# Fitting a nanobody to a DUF4258 domain

How does a binder grip a surface where oily side chains and aromatic rings sit among charges and backbone groups that water already satisfies? It has to cover the greasy parts without stranding the polar ones. That is the problem posed by this site on a DUF4258 domain-containing protein from Propionibacteriales.

The target sequence, possibly one domain of the protein: MGPAIYLGLVIADPSVVAKLHEKHTITLEQVREAIQWPAKARTAEETHPEHGWRVVAIGTAACGDTVLATLLPVPTWAGTAADTWVVLTARWVR

The starting binder, a 122-residue nanobody: QVQLQESGGGLVQAGGSLRLSCAASGNISSNDAMGWYRQAPGKEREFVAGIIVLDFTYYADSVKGRFTISRDNAKNTVYLQMNSLKPEDTAVYYCAVILIGRSSGSGEPAYWGQGTQVTVSS

Co-folded model of the target and the binder:
């Protein structure tokens, strides 16, 4: 088991936000509710054979439904806060 | 093993534009981050711009609105479009790769290019 993953700040590119809304009817705020601290998301590391290392997180949004998200850590560039993660994709489970 | 080759540097008048390219070869994943750093004489190397995947970009405050980073994963190439150049942009510009992985917490580049000189005259 690797070190604990801390989802301190969850962000997404505007194009990803649009796709989440259009394809999955999910907002970035709902993803944050489910997986961004202080939410108690469960996380796992995985290595995709084509795309490389990433994190999968599962948590519950305020509406009571479950979110599954895939994330990458953001390097600490130009004052980017530590423990910042970018959403690659997210969806409702069930 | 990753090798990085910068190109596109040169001499330009203040207010002008340059486009830097960085061709990457070797074992890079689409999830690995790429970026540009610069170092002026007598100064520390500083972050300029970074990109994760195709769309997620970050910029130093000094270049926001003037510089644009982009990435073409099909060619394993990252670009830096530099507009409205100022004499203070004069530096050697380095391309870098940050390997994204569970054991790396620092966000420091793992690989560097040799650098390309950008000189902006007033």

All the structures and binding outcomes here come from computation, and none from measurement. Numbering runs sequentially along each chain rather than following an antibody scheme. Each round mutates the current lead, which at first is the starting binder.

## CDR3 and CDR1, around target Trp53 and His51

Does the Gly101Ser variant bind more tightly than the current lead? No, predicted binding is essentially unchanged. In CDR3, Gly101 only grazes target Trp53, and serine does little more, brushing Trp53 and Pro73. The binder's Arg102 picks up contacts with target Gly2 and Pro3, to no apparent benefit. The lead stays as it is.

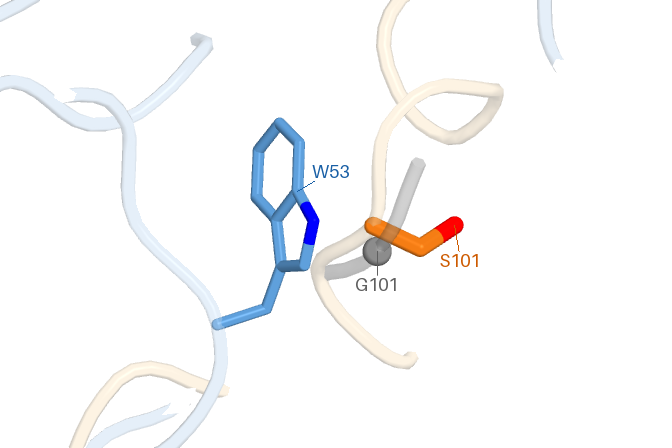
Gly101Ser beside target Trp53, with the old side chain in gray, the new one in orange and target residues in blue. These views use one predicted model apiece and draw its polar contacts as dashes; the text goes by what most predictions agree on, which may be fewer bonds.

Does binding get worse or better with Asn31Tyr? Worse, the prediction says. Asn31, in CDR1, hydrogen-bonds to the backbone of target His51 and rests against His51 and Leu72. With tyrosine there is no reliable model of the complex to inspect, but a long ring is probably a poor substitute for a short amide so close to the target's main chain. Asn31 stays.

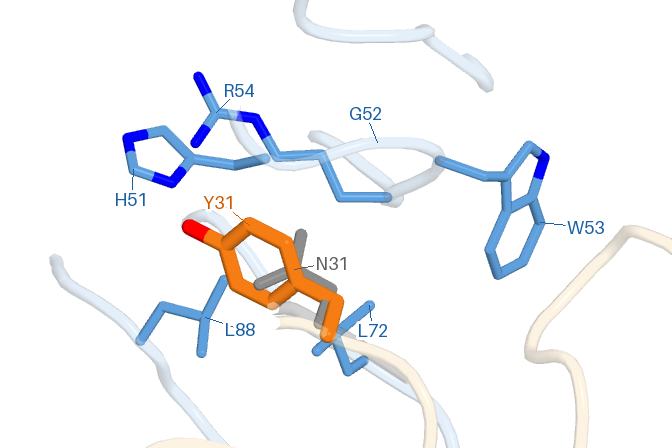
Asn31Tyr near target His51, Gly52, Trp53 and Leu72.

Does the nanobody bind better with Asn31Trp? No, it is predicted to bind worse. Tryptophan offers more surface for target Leu72, yet it too leaves the binding pose uncertain. Both aromatic replacements suggest that compact hydrogen bonding suits this spot better than bulk, and the lead keeps its asparagine.

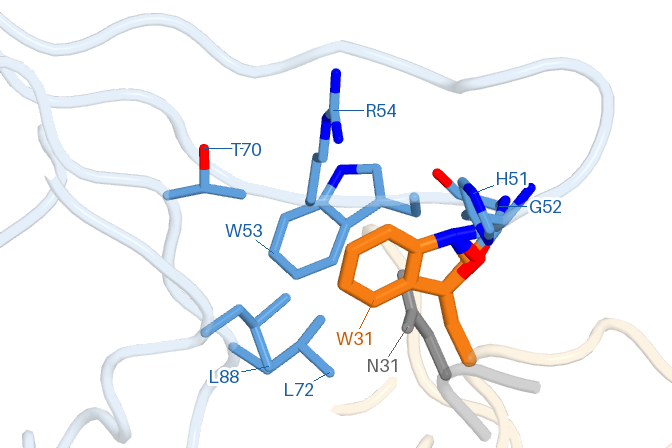
Asn31Trp near target His51, Trp53, Leu72 and Leu88.

## CDR2 and the target's 74–77 loop

What is the verdict on Phe56Ile: tighter, looser or the same? Tighter, as modelled. The CDR2 phenylalanine lies across target Ile11, Ala12, Asp13 and Val86, whereas isoleucine packs only against Asp13. The binder's Ile100 also loses its hold on target Pro75. These thinner contacts do not explain the gain, though the smaller side chain may let the loop settle more comfortably. This variant becomes the current lead.

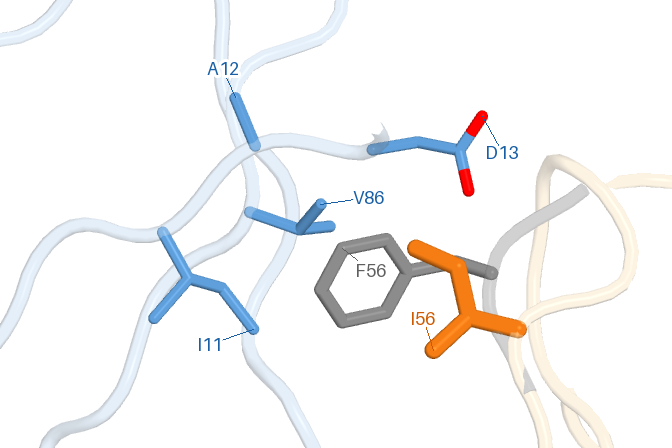
Phe56Ile facing target Ile11, Ala12, Asp13 and Val86.

Does Ile52Thr bind more tightly or more loosely than the current lead? Far more loosely, by prediction. Ile52 in CDR2 nestles against target Val74, Pro75 and Trp77, a largely nonpolar patch. Threonine keeps the branched shape but is shorter and carries a hydroxyl, which probably finds no partner there. No dependable pose emerges, and the mutation is dropped.

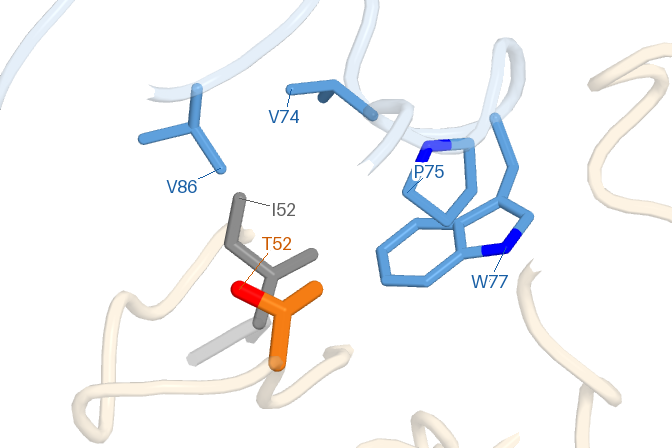
Ile52Thr by target Val74, Pro75, Trp77 and Val86.

In what direction, if any, do Ile52Gln and Ile56Lys together move binding? Sharply downward, in the computation. Glutamine brings a polar amide to that same greasy patch. Lysine might in principle pair with target Asp13, which Ile56 touches, but the complex is too uncertain to tell. The threonine result makes position 52 a suspect, although the two mutations cannot be separated. Neither is kept.

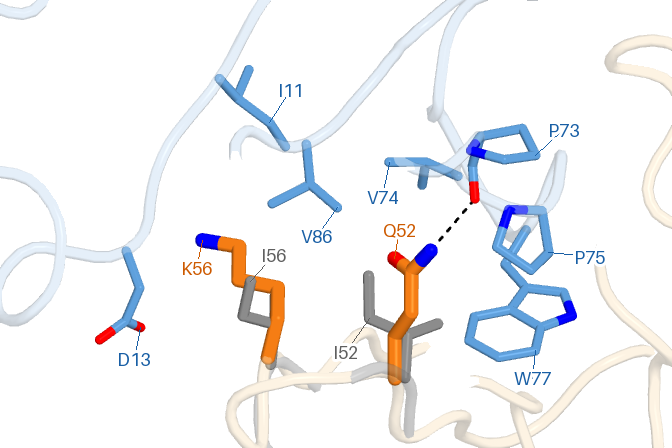
Ile52Gln and Ile56Lys with target Asp13, Val74, Pro75 and Trp77.

Does Gly50Ala give tighter binding than the current lead? No, predicted binding is much weaker. Gly50, at the base of CDR2, makes only slight contact with target Trp77, and adding a methyl group leaves no convincing pose. The likely reading is that glycine matters for the room it leaves beside the tryptophan ring, so it stays.

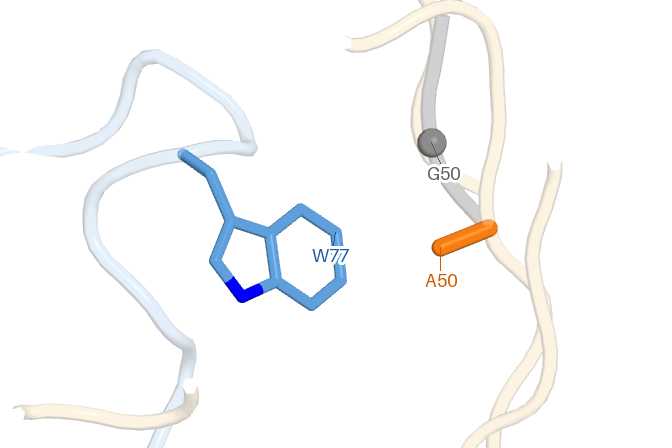
Gly50Ala next to target Trp77.

## CDR3 along target Trp53

Is binding worse or better with Gly101Met? Most likely neither, according to the model. For all its length, methionine skims target Trp53 just as glycine does, suggesting that there is no pocket here to fill. A salt bridge forms between binder Arg102 and target Glu45, while binder Leu54 slips off target Val16. The lead is unchanged.

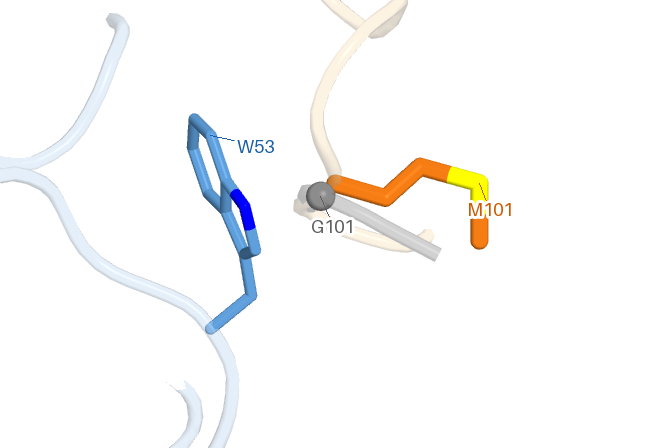
Gly101Met alongside target Trp53.

Does the nanobody bind better with Gly101Ser and Ser103Gly combined? Yes, it is predicted to bind far better. Position 101 goes from grazing target Trp53 to forming a backbone-to-backbone hydrogen bond with it, and position 103, previously without a steady contact, now brushes it. Binder Ile100 trades Trp53 for target Leu72, Ile98 reaches target Pro75, and Leu54 leaves target Val16.

Gly101Ser alone made no real difference in an earlier background, so glycine at 103 may supply the flexibility that lines up the backbones. Ser103Gly is not tested alone, however, and the credit belongs to the pair. Both enter the current lead.

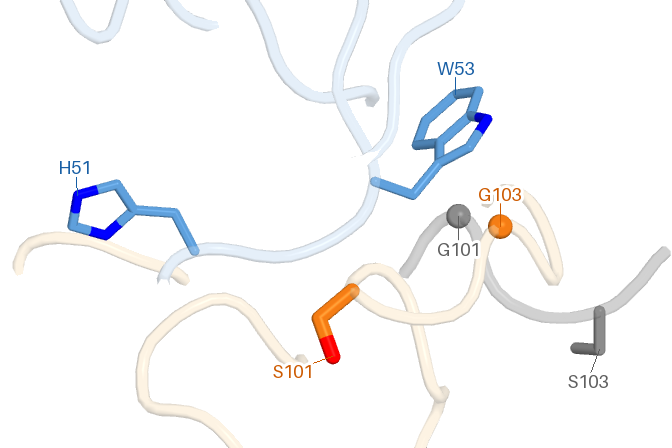
Gly101Ser and Ser103Gly near target His51 and Trp53, with the old binder overlaid on the new pose.

Tighter, looser or the same with Ser29Thr and Ser101Val? Much looser, as computed. In CDR1, position 29 has only a glancing contact with target His51 either way. Val101 loses the backbone bond to target Trp53, and binder Ile98 lets go of Pro75, while Ile100 returns to Trp53 and Arg102 pairs with Glu45. Valine has the same backbone groups as serine, so its branched side chain may shift the loop, though Ser29Thr could contribute too. Both are discarded.

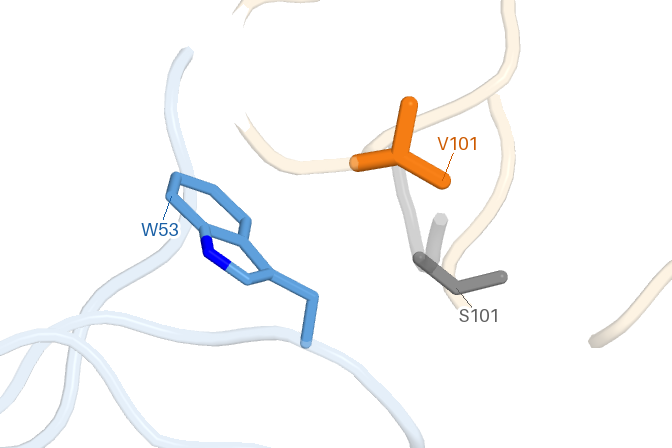
Ser101Val by target Trp53, with the old binder overlaid on the new pose.

## Where CDR2 and CDR3 meet the target

Does Ile51Phe hold the target more tightly or more loosely than the current lead? Much more loosely, the model predicts. Both side chains sit at the fringe of target Trp77, and binder Ile56 even gains contact with target Val86, so the interface contacts do not account for the drop. This position usually points into a nanobody's core, where a ring could disturb the footing of CDR2. Ile51 is retained.

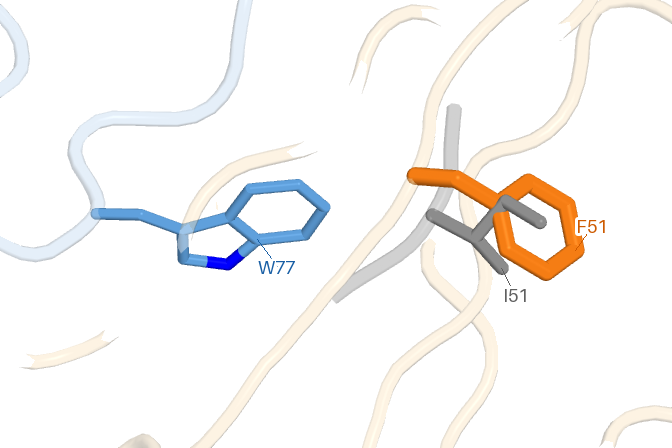
Ile51Phe near target Trp77.

Which way, if at all, does Gly103Lys move binding? Steeply downward, by prediction. Glycine lightly touches target Trp53, while lysine finds no lasting partner. The backbone bond from binder Ser101 to Trp53 disappears, Ile100 moves from target Leu72 back to Trp53, and Leu54 loses target Asp13. This supports the idea that the loop needs glycine's freedom to adopt its hydrogen-bonded shape. Gly103 stays.

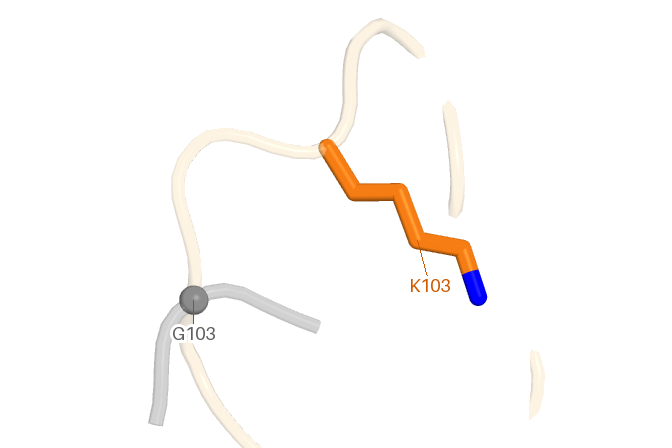
Gly103Lys, with the old binder overlaid on the new pose and no target residue close enough to draw.

Does the Ile52Pro variant bind more tightly than the current lead? No, computed binding is far weaker. Proline still meets target Val74 and Trp77 but misses Pro75. Binder Val53 shifts from target Leu88 to Val86, and Ile56 gains Ile11 and Val86. Being nonpolar is evidently not enough: proline has less reach and constrains the backbone. With threonine and glutamine, it suggests that isoleucine's shape and oiliness both count, and Ile52 remains.

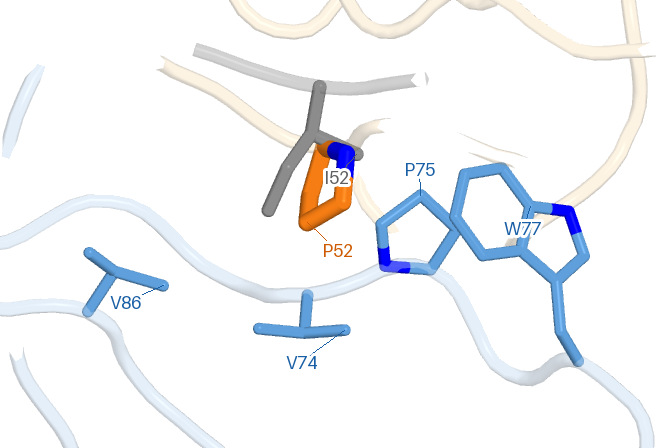
Ile52Pro against target Val74, Pro75, Trp77 and Val86.

Does binding get worse or better with Leu54Phe? Better, the prediction indicates. In the current lead this CDR2 leucine packs only on target Asp13. Phenylalanine keeps that contact and extends to Val16 and Leu88, while binder Val53 gains target Val86. The broader ring plausibly covers a hydrophobic patch that leucine leaves partly open. This variant is now the current lead.

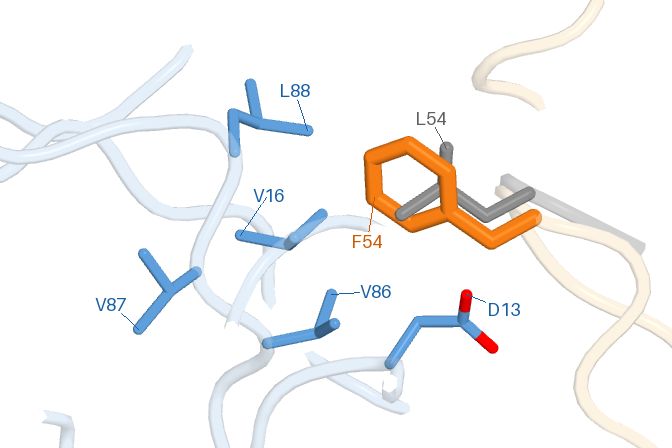
Leu54Phe among target Asp13, Val16, Val86 and Leu88.

Does the nanobody bind better with Ile56Leu and Ser101Lys? No, worse, as modelled. At position 56, isoleucine and leucine alike only skirt target Asp13 and Val86. Lys101 brushes Trp53 and Pro73 but loses the backbone bond, and the binder's Val53 and Ile98 lose target Val86 and Pro75, respectively. An Arg102 salt bridge to target Glu45 and a backbone bond from Gly105 to target Thr76 do not make up the difference. A rearranged CDR3 is a plausible cause, but neither mutation is isolated, and neither is kept.

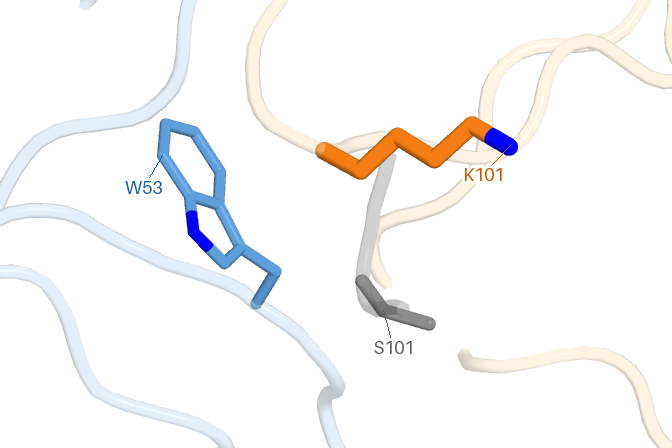
Ser101Lys beside target Trp53, with the old binder overlaid on the new pose.

And the verdict on Ile98Gly: tighter, looser or the same? Far looser, in the prediction. Ile98 in CDR3 presses on target Pro75 and Trp77, whereas glycine scarcely reaches Trp77. Binder Tyr37 exchanges its hydrogen bond to that ring for simple packing, Ile52 and Tyr58 lose contact with it, and Pro109 moves in. Removing one wall seems to unsettle the tryptophan's whole cradle, so Ile98 stays.

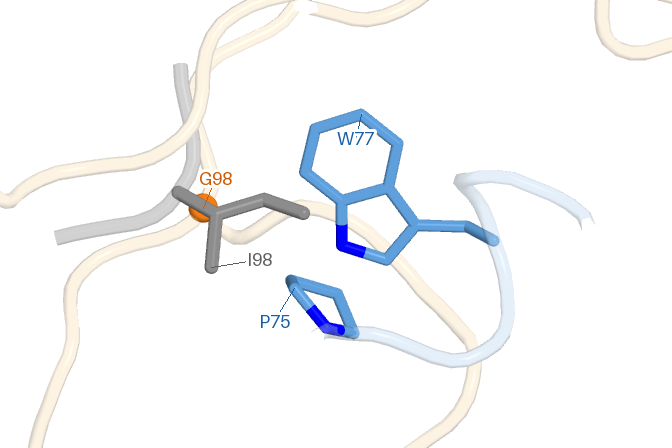
Ile98Gly opposite target Pro75 and Trp77.

## What this target wants

The best design overall carries Leu54Phe, Phe56Ile, Gly101Ser and Ser103Gly. It is predicted to bind far better than the starting nanobody, with a confidently modelled interface.

Its sequence: QVQLQESGGGLVQAGGSLRLSCAASGNISSNDAMGWYRQAPGKEREFVAGIIVFDITYYADSVKGRFTISRDNAKNTVYLQMNSLKPEDTAVYYCAVILISRGSGSGEPAYWGQGTQVTVSS

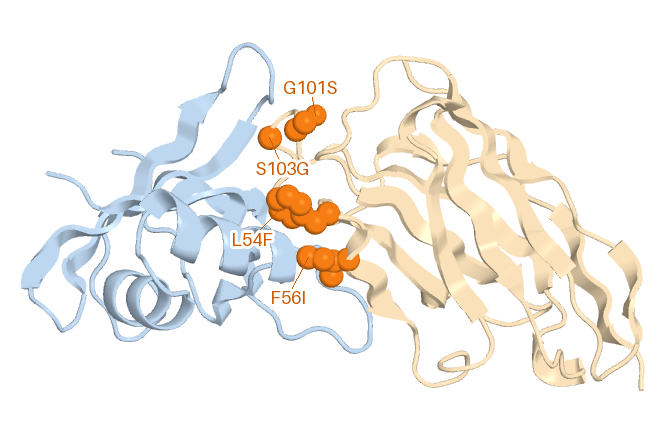
The final complex, with the target in pale blue, the binder in pale orange and side chains that differ from the start as orange spheres.

The predictions favor a snug hydrophobic cradle for target Val74, Pro75 and Trp77. That means isoleucine at binder positions 52 and 98, glycine at 50 to leave room, and Ile51 kept in place. Ala33, Phe47, Tyr58 and the hydrogen bond from Tyr37 complete the cradle, although those positions were never varied.

Nearby, the predictions favor an aromatic ring at binder position 54 to reach target Val16 and Leu88, and isoleucine over phenylalanine at 56. At the target's His51–Trp53 stretch they favor backbone hydrogen bonding, through a compact Asn31 and through Ser101 paired with Gly103, with Ile100 resting on target Leu72, Pro73 and Pro75.

They argue against large rings at binder positions 31 and 51, polar residues or proline at 52, even a methyl at 50, an empty space at 98, and CDR3 mutations that give up the backbone bond to Trp53. Nor is the salt bridge from Arg102 to target Glu45 worth chasing: whenever a variant gains it, predicted binding is no better.